# Reading a nanobody interface through swaps: a DUF4258 target

The target is a bacterial DUF4258 domain-containing protein: MGRIDLIKIRQLVQQGRYLIKTHARKRIAERGMRESEVIQAILRGNIIEETPDAQPFPKCLIMHFLRTDEPLYVSCASDGQMVYIITVHWYDPDKWIDPWRRRR

The starting binder is a nanobody, numbered sequentially along its chain: EVQLVESGGGLVQPGGSLRLSCAASGGTSSTNLMGWFRQAPGKEREFVAAIDAGSGGTAYADSVKGRFTISADNSKNTAYLQMNSLKPEDTAVYYCAKGRGGGTIDWGQGTLVTVSS

The two are predicted to dock like this:
């Protein structure tokens, strides 16, 4: 049950030690995002959810206000050697009460 | 645990201005995310503005964009909300929020803003 270390995740990403998984790459293309915007979200955003017992590796959700008033969410996991970018999405009011809180 | 103390609420006429402050103390923070939410009578609490004090990135709800400005002073662990061109619809209890790293959000007790003639 290790705590997710955002400093470590950012270090790995800055060193180029990350992989954008197929699903996330498709979402980036579908939404007209740029890979650099997803990387910026990891480097400048904040963890708003953690799943430290996720398999195969601990996982977190990072939120960043990428464009004027548009929250971007990046789900990633790390084994301490690489960062795996699992999915990306924009704020969806059907799934979120506000940028910080999911609907139950 | 982080303690958040809001101040600056009050009664103001439409078109007026107020500046809210939120001072954070206690606890260890691993995020720089601070923000403001508001709750009008009979309504759900809604997002108003947020700032990442480290990067300076900000976001605003559409209803306040262009009228409200969020800022932060890291040396004081304080976030500010400058509210200009206030409307009766802005009447609410305003709550400060701060991320505590790991996904937990700490909330203040709220400060009442009333915009009325």
């Amino acid at each position: 049950m290790g705590r997710i270390d955002l400093i470590k995740i950012r270090q790995l990403v800055q060193q180029g030690r990350y992989l954008i998984k197929t699903h996330a790459r498709k979402r980036i293309a579908e939404r007209g995002m740029r890979e650099s915007e997803v990387i910026q979200a990891i480097l400048r955003g904040n963890i708003i959810e953690e799943t430290p017992d996720a398999q195969p590796f601990p996982k977190c959700l990072i939120m960043h206000f990428l464009r004027t008033d548009e929250p971007l969410y990046v789900s990633c996991a790390s084994d301490g050697q690489m960062v795996y970018i699992i999915t990306v999405h924009w704020y969806d009011p059907d799934k979120w009460i506000d940028p910080w809180r999911r609907r139950r | 645990e982080v303690q958040l103390v809001e101040s600056g609420g009050g009664l103001v006429q439409p078109g007026g201005s107020l500046r809210l402050s939120c001072a954070a103390s206690g606890g260890t923070s691993s995020t720089n995310l601070m923000g403001w939410f508001r709750q009008a009578p009979g309504k759900e609490r809604e997002f108003v503005a947020a700032i990442d004090a480290g990067s300076g990135g900000t976001a605003y709800a559409d209803s306040v964009k262009g009228r409200f400005t969020i800022s932060a002073d890291n040396s004081k662990n304080t976030a500010y909300l400058q509210m200009n061109s206030l409307k009766p619809e802005d009447t609410a209890v305003y709550y400060c929020a701060k991320g505590r790293g790991g996904g937990t959000i700490d909330w203040g007790q709220g400060t009442l803003v009333t915009v009325s003639s």

Every structure and binding outcome here comes from computer models of the two proteins together, not from measurement.

## Threonine in place of Leu33, glycine in place of Asp52

What happens with threonine in place of the binder's Leu33, in CDR1, and glycine in place of Asp52, in CDR2? The variant is a poorer predicted binder, so the starting design remains the incumbent, the one to beat. Leu33 rests against the target's Asn46 and Trp100, and Asp52 hydrogen-bonds to that same asparagine. Without them, the model cannot place the binder reliably. Either loss could be responsible.

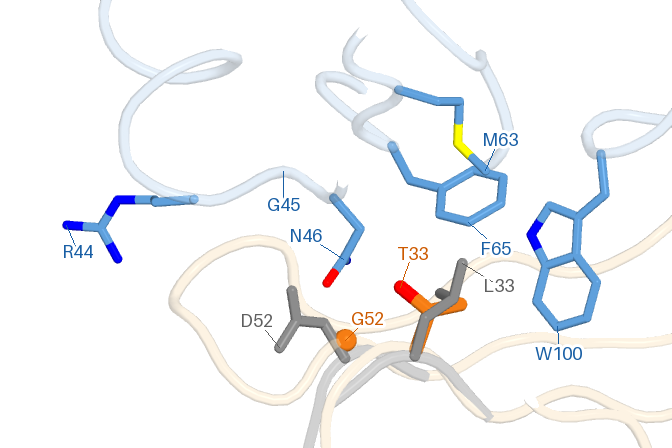
Thr33 and Gly52 laid onto the earlier pose near target Asn46 and Trp100, with old side chains gray, new ones orange and target residues blue. In every panel, a dashed line is a polar contact in that particular model; some don't hold up in repeat predictions, and the text doesn't count them.

## Leucine in place of Gly102

How does the binder fare with leucine in place of Gly102, in CDR3? It is expected to be a weaker binder. The glycine grazes the target's Ile47 and Glu50, while the leucine variant has no dependable placement. A greasy side chain may be ill-suited to the neighborhood of a charged glutamate.

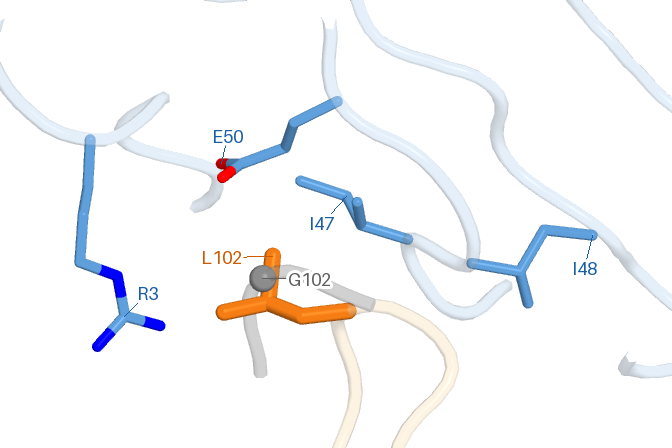
Leucine in place of Gly102, with target Ile47, Ile48 and Glu50.

## Leucine in place of Gly35, arginine in place of Ser55

What about leucine in place of Gly35, in the binder's CDR1, with arginine in place of Ser55, in CDR2? By the model, binding becomes less likely. Gly35 brushes the target's Trp100 and Ser55 its Arg44, but the new pose is uncertain. Leucine might crowd the tryptophan, or the two arginines might repel each other.

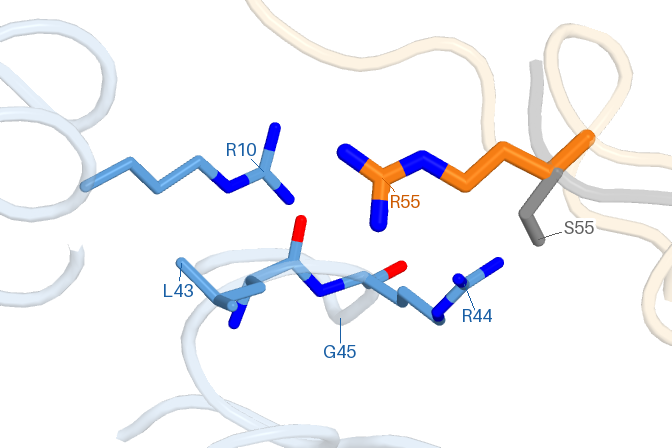
Arginine in place of Ser55, laid onto the earlier pose near target Arg10 and Arg44.

## Valine in place of Ala59

What does valine in place of the binder's Ala59, in CDR2, do? It gives a poorer predicted binder. Alanine's methyl group lies against the target's Phe65, and with valine the model settles on no clear arrangement. Branching next to the backbone may be awkward here.

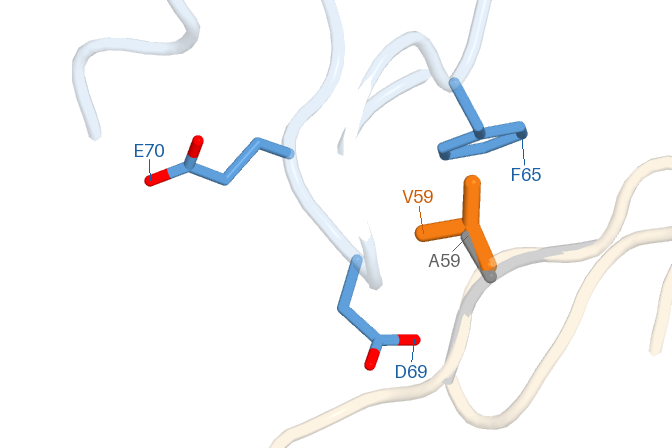
Valine in place of Ala59, laid onto the earlier pose near target Phe65 and Asp69.

## Serine in place of Leu33

How does serine in place of the binder's Leu33 compare? This variant is expected to be a weaker binder. Leucine reaches the target's Asn46 and Trp100, whereas serine leaves the pose in doubt. A short polar side chain probably cannot cover the tryptophan's broad ring.

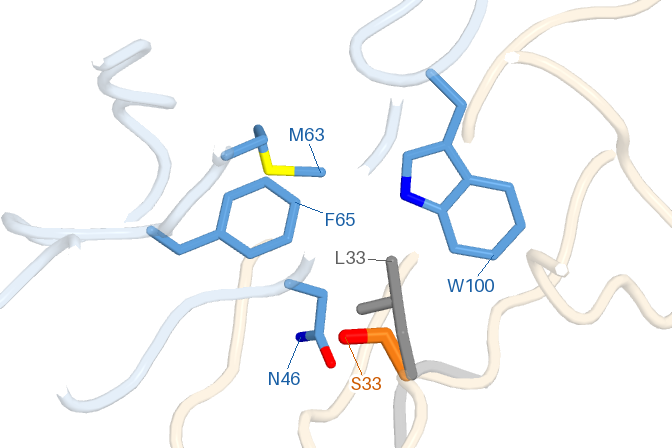
Serine in place of Leu33, laid onto the earlier pose near target Asn46 and Trp100.

## Glutamate in place of Arg100, tyrosine in place of Gly103

What follows from glutamate in place of Arg100 and tyrosine in place of Gly103, both in the binder's CDR3? The model rates this variant less likely to bind. Arg100 has no lasting target contact, and Gly103 skims the target's Ile48 and Glu49. The variant cannot be positioned with confidence, perhaps because it brings negative charge toward an acidic stretch, or bulk into a close approach.

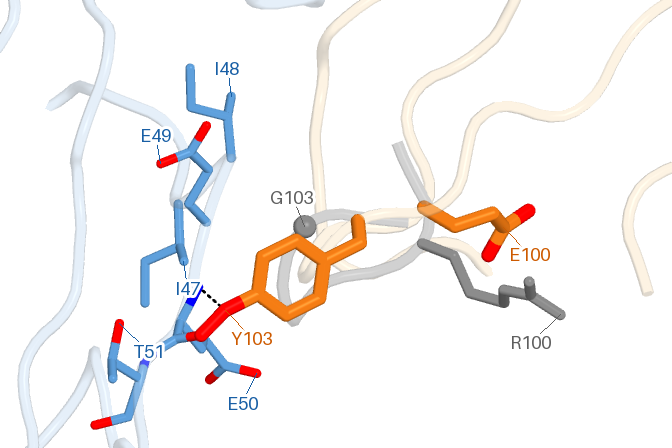
Glu100 and Tyr103 on the binder, with target residues Ile47 through Thr51.

## Tyrosine in place of Asp52

What if the binder carries tyrosine in place of Asp52? It is a poorer predicted binder. Aspartate hydrogen-bonds to the target's Asn46, and tyrosine yields no trustworthy pose. Its hydroxyl sits at the far end of a large ring, probably too far out to reproduce that bond.

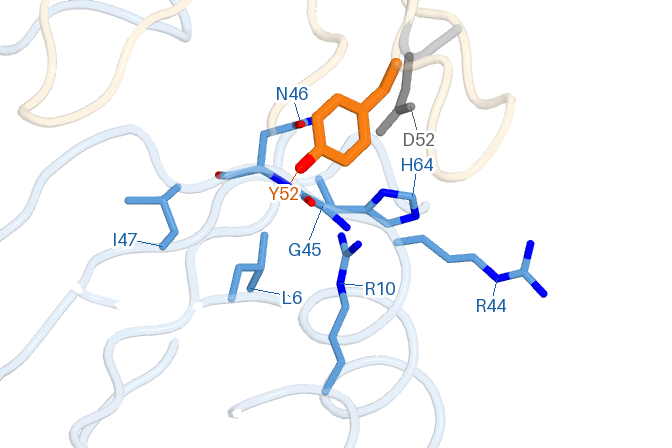
Tyrosine in place of Asp52, laid onto the earlier pose near target Arg44 and Asn46.

## Isoleucine in place of Leu33

How does the binder do with isoleucine in place of Leu33? A weaker binder is expected. Leucine's fit against the target's Asn46 and Trp100 gives way to an unsettled pose. The two side chains are isomers that branch at different carbons, so shape seems to matter as well as hydrophobicity.

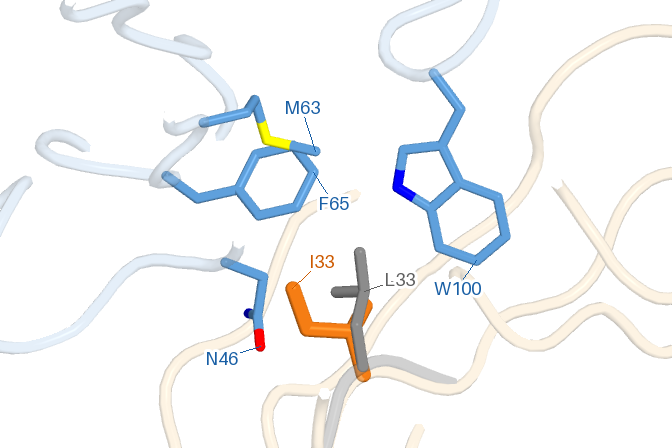
Isoleucine in place of Leu33, laid onto the earlier pose near target Met63 and Trp100.

## Valine in place of Leu33

And valine in place of the binder's Leu33? By the model, it is less likely to bind, so the starting design is still the incumbent. No reliable pose emerges to replace leucine's contacts with the target's Asn46 and Trp100. Valine branches early, like isoleucine, and may also lack the reach.

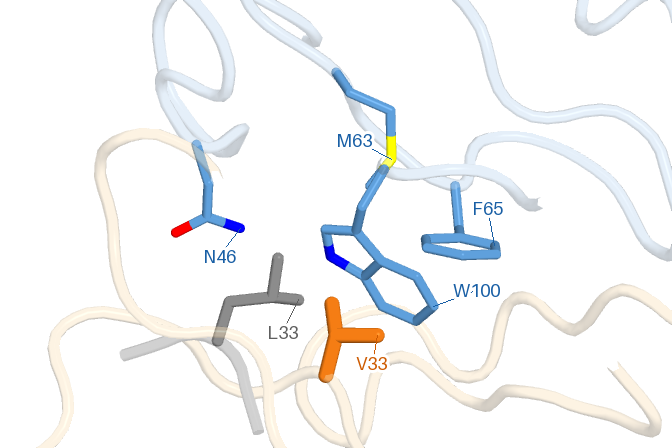
Valine in place of Leu33, with target Asn46, Met63, Phe65 and Trp100.

## Valine in place of Gly54

What comes of valine in place of Gly54, in the binder's CDR2? The variant is a better predicted binder and becomes the incumbent. Neither residue keeps any steady contact with the target, so contacts do not explain the gain. Valine may restrain a flexible loop.

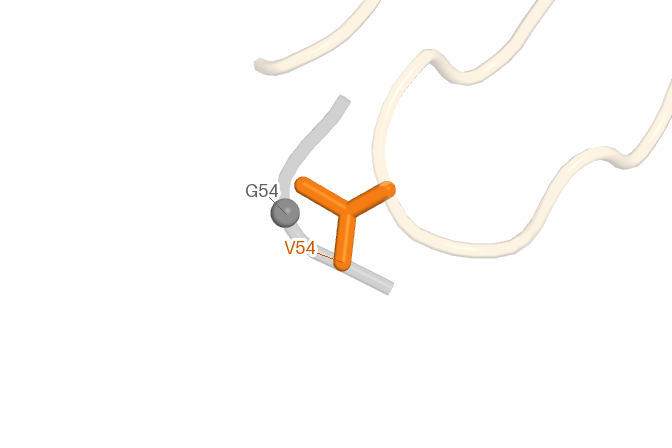
Valine in place of Gly54, with no target residue close enough to draw.

## Lysine in place of Leu33

How does the incumbent respond to lysine in place of Leu33? It is expected to be a much weaker binder. In the incumbent, leucine nestles among the target's Asn46, Met63, Phe65 and Trp100, but with lysine the placement becomes unreliable. Burying a charge in this mostly nonpolar patch is likely to be costly.

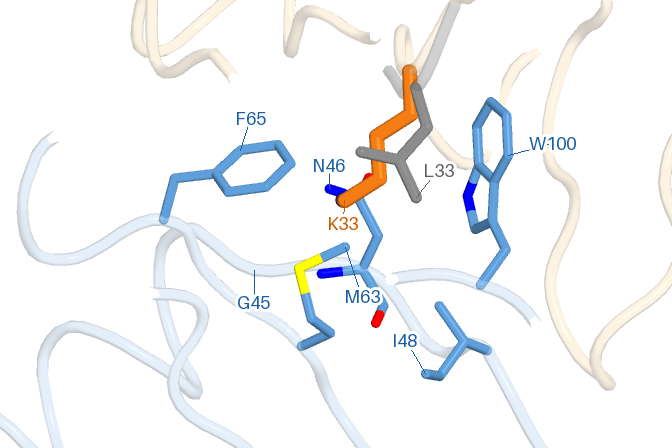
Lysine in place of Leu33, laid onto the earlier pose near target Met63, Phe65 and Trp100.

## Tyrosine in place of Thr58

What is the effect of tyrosine in place of Thr58, in the binder's CDR2? It is about as likely to bind, by the model, and the incumbent stays. Thr58 makes a backbone-to-backbone hydrogen bond with the target's Asp69, whereas tyrosine leans against that residue instead. The new contact may roughly offset the lost bond.

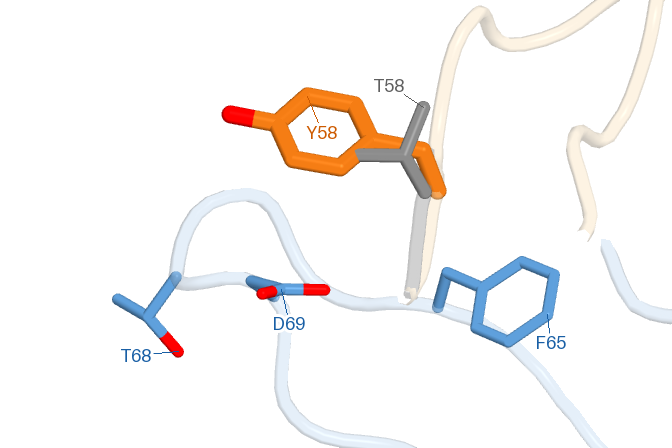
Tyrosine in place of Thr58, with target Phe65, Thr68 and Asp69.

## Histidine in place of Ala59

What changes with histidine in place of the binder's Ala59? It is a roughly equal predicted binder and is not carried forward. Histidine keeps alanine's contact with the target's Phe65 and also reaches Pro71, Tyr91 and Pro99. Extra contacts therefore need not help, and valine's trouble here was probably shape more than size.

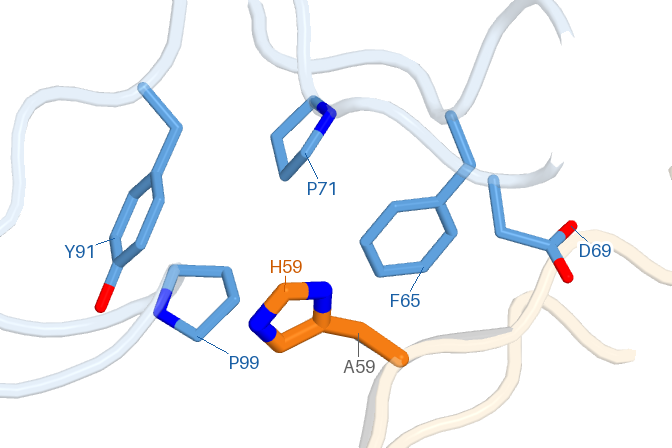
Histidine in place of Ala59, with target Phe65, Pro71, Tyr91 and Pro99.

## Leucine in place of Gly57, tyrosine in place of Gly99

What results from leucine in place of Gly57, in the binder's CDR2, and tyrosine in place of Gly99, in CDR3? The model finds it far less likely to bind. The glycines lightly touch the target's Phe65 and Trp100, respectively, and the variant has no convincing pose. Either large side chain could crowd its aromatic neighbor.

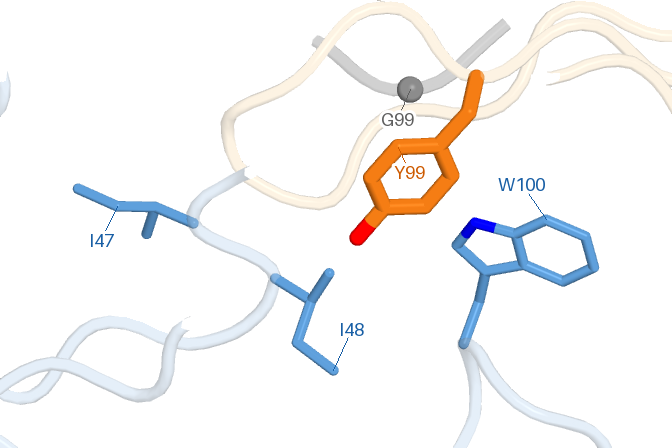
Tyrosine in place of Gly99, with target Ile47, Ile48 and Trp100.

## Asparagine in place of both Gly99 and Gly102

What about asparagine in place of both Gly99 and Gly102, in the binder's CDR3? This variant is expected to be a stronger binder and takes over as the incumbent. Asn99 sits against the target's Trp100, which glycine only grazed, and the binder's Ala50 now meets that ring too. Gly102 skimmed the target from Ile47 to Glu50, while Asn102 brushes just Ile48 and Glu50. A snugger fit around the tryptophan is a plausible cause, though neither swap can be credited alone.

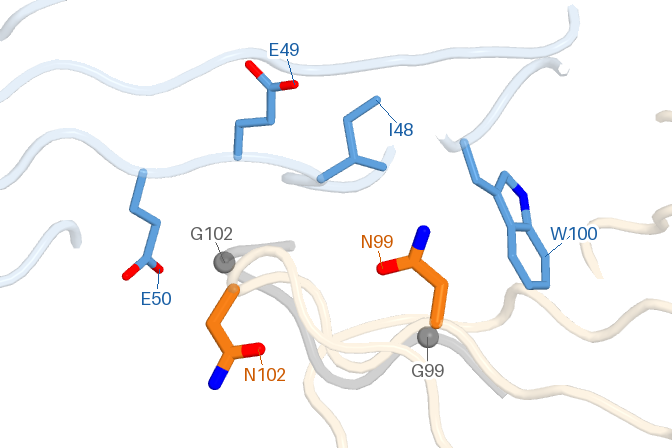
Asn99 and Asn102 on the binder, with target Ile48, Glu50 and Trp100.

## Arginine in place of Asn99

How does arginine in place of the binder's new Asn99 fare? It makes a far poorer predicted binder. Arginine keeps the contact with the target's Trp100, adds one with Ile48, and hydrogen-bonds to the backbones of both. However, the binder's Gly103 loses its backbone-to-backbone hydrogen bond with Ile48. The long side chain may disrupt a pairing worth more than its own new bonds.

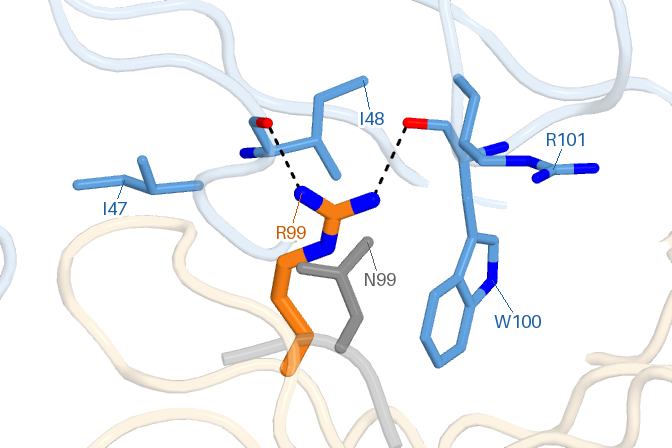
Arginine in place of Asn99, with target Ile48, Trp100 and Arg101.

## Glutamine in place of Thr58

What does glutamine in place of the binder's Thr58 bring? By the model, the variant is much more likely to bind, and it becomes the incumbent. Glutamine retains threonine's backbone hydrogen bond with the target's Asp69, while the binder's Asp52 loses a contact with the target's Phe65. These contacts leave the large gain unexplained.

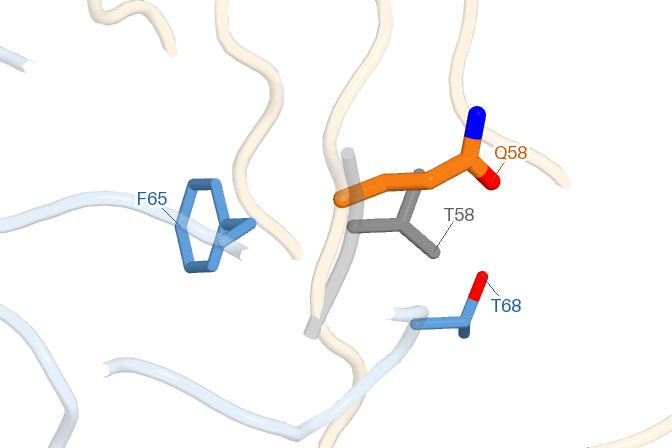
Glutamine in place of Thr58, with target Phe65 and Thr68.

## Asparagine in place of Asp52, serine in place of Gln58

What happens with asparagine in place of Asp52 and serine in place of Gln58, both in the binder's CDR2? A much weaker binder is expected, and the incumbent stays. Asn52 keeps the hydrogen bond to the target's Asn46 and adds one to the backbone of Arg44. Ser58 loses the backbone bond to the target's Asp69, only grazing it and Phe65.

The binder's Ala50 gains contact with the target's Phe65, but CDR1 loosens: Thr31 and Asn32 lose their hold on the target's Asn46, and Leu33 leaves its Met63. These losses probably outweigh the gains, though either swap could have caused them.

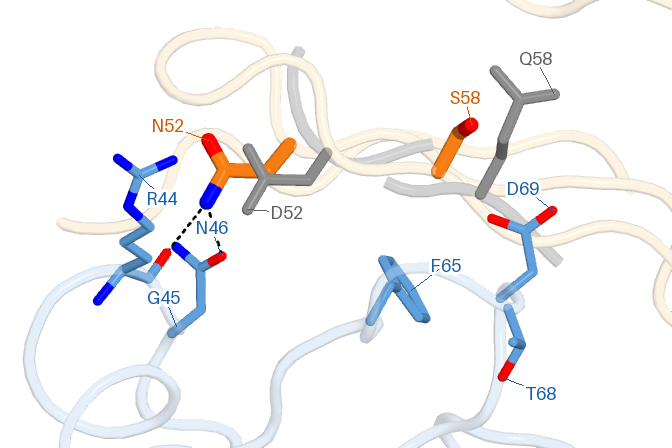
Asn52 and Ser58 on the binder, with target Arg44, Asn46, Phe65 and Asp69.

## What this target wants from a binder

The best design overall carries valine in place of Gly54, glutamine in place of Thr58, and asparagine in place of both Gly99 and Gly102. It is a far better predicted binder than the start, with a confidently modeled interface.

Its sequence is: EVQLVESGGGLVQPGGSLRLSCAASGGTSSTNLMGWFRQAPGKEREFVAAIDAVSGGQAYADSVKGRFTISADNSKNTAYLQMNSLKPEDTAVYYCAKNRGNGTIDWGQGTLVTVSS

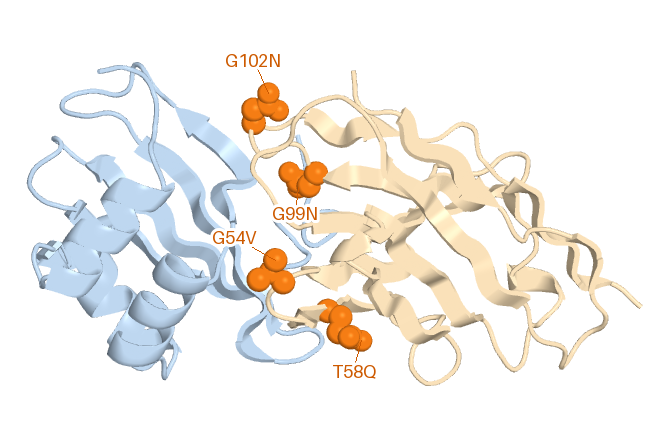
The final complex, with the target pale blue, the binder pale orange and side chains that differ from the start as orange spheres.

The predictions favor enclosing the target's Trp100 with mostly nonpolar side chains: the binder's Leu33, Phe37, Ala50, Ala97 and Ile105, joined by Asn99. Leucine at 33 outperforms every replacement tried. Nearby, the framework residues Phe37 and Phe47 cover the target's stretch from Asp98 to Arg101, and the binder's Ala59 meets the target's Phe65, where a flat histidine ring also serves.

Polar anchors complete the modeled interface. The target's Asn46 hydrogen-bonds with the binder's Asp52 and the backbone of Asn32. Its Asp69 bonds with the backbones of the binder's Gln58 and Tyr60 and forms a salt bridge with Lys65, while its Ile48 pairs with the backbone of the binder's Gly103.

In the binder's loops, the predictions favor valine at 54, glutamine at 58 and compact, polar asparagines together at 99 and 102. They argue against shorter, early-branching or charged side chains at 33, tyrosine at 52, valine at 59, arginine at 99 and leucine at 102, and against adding contacts at the expense of the existing anchors.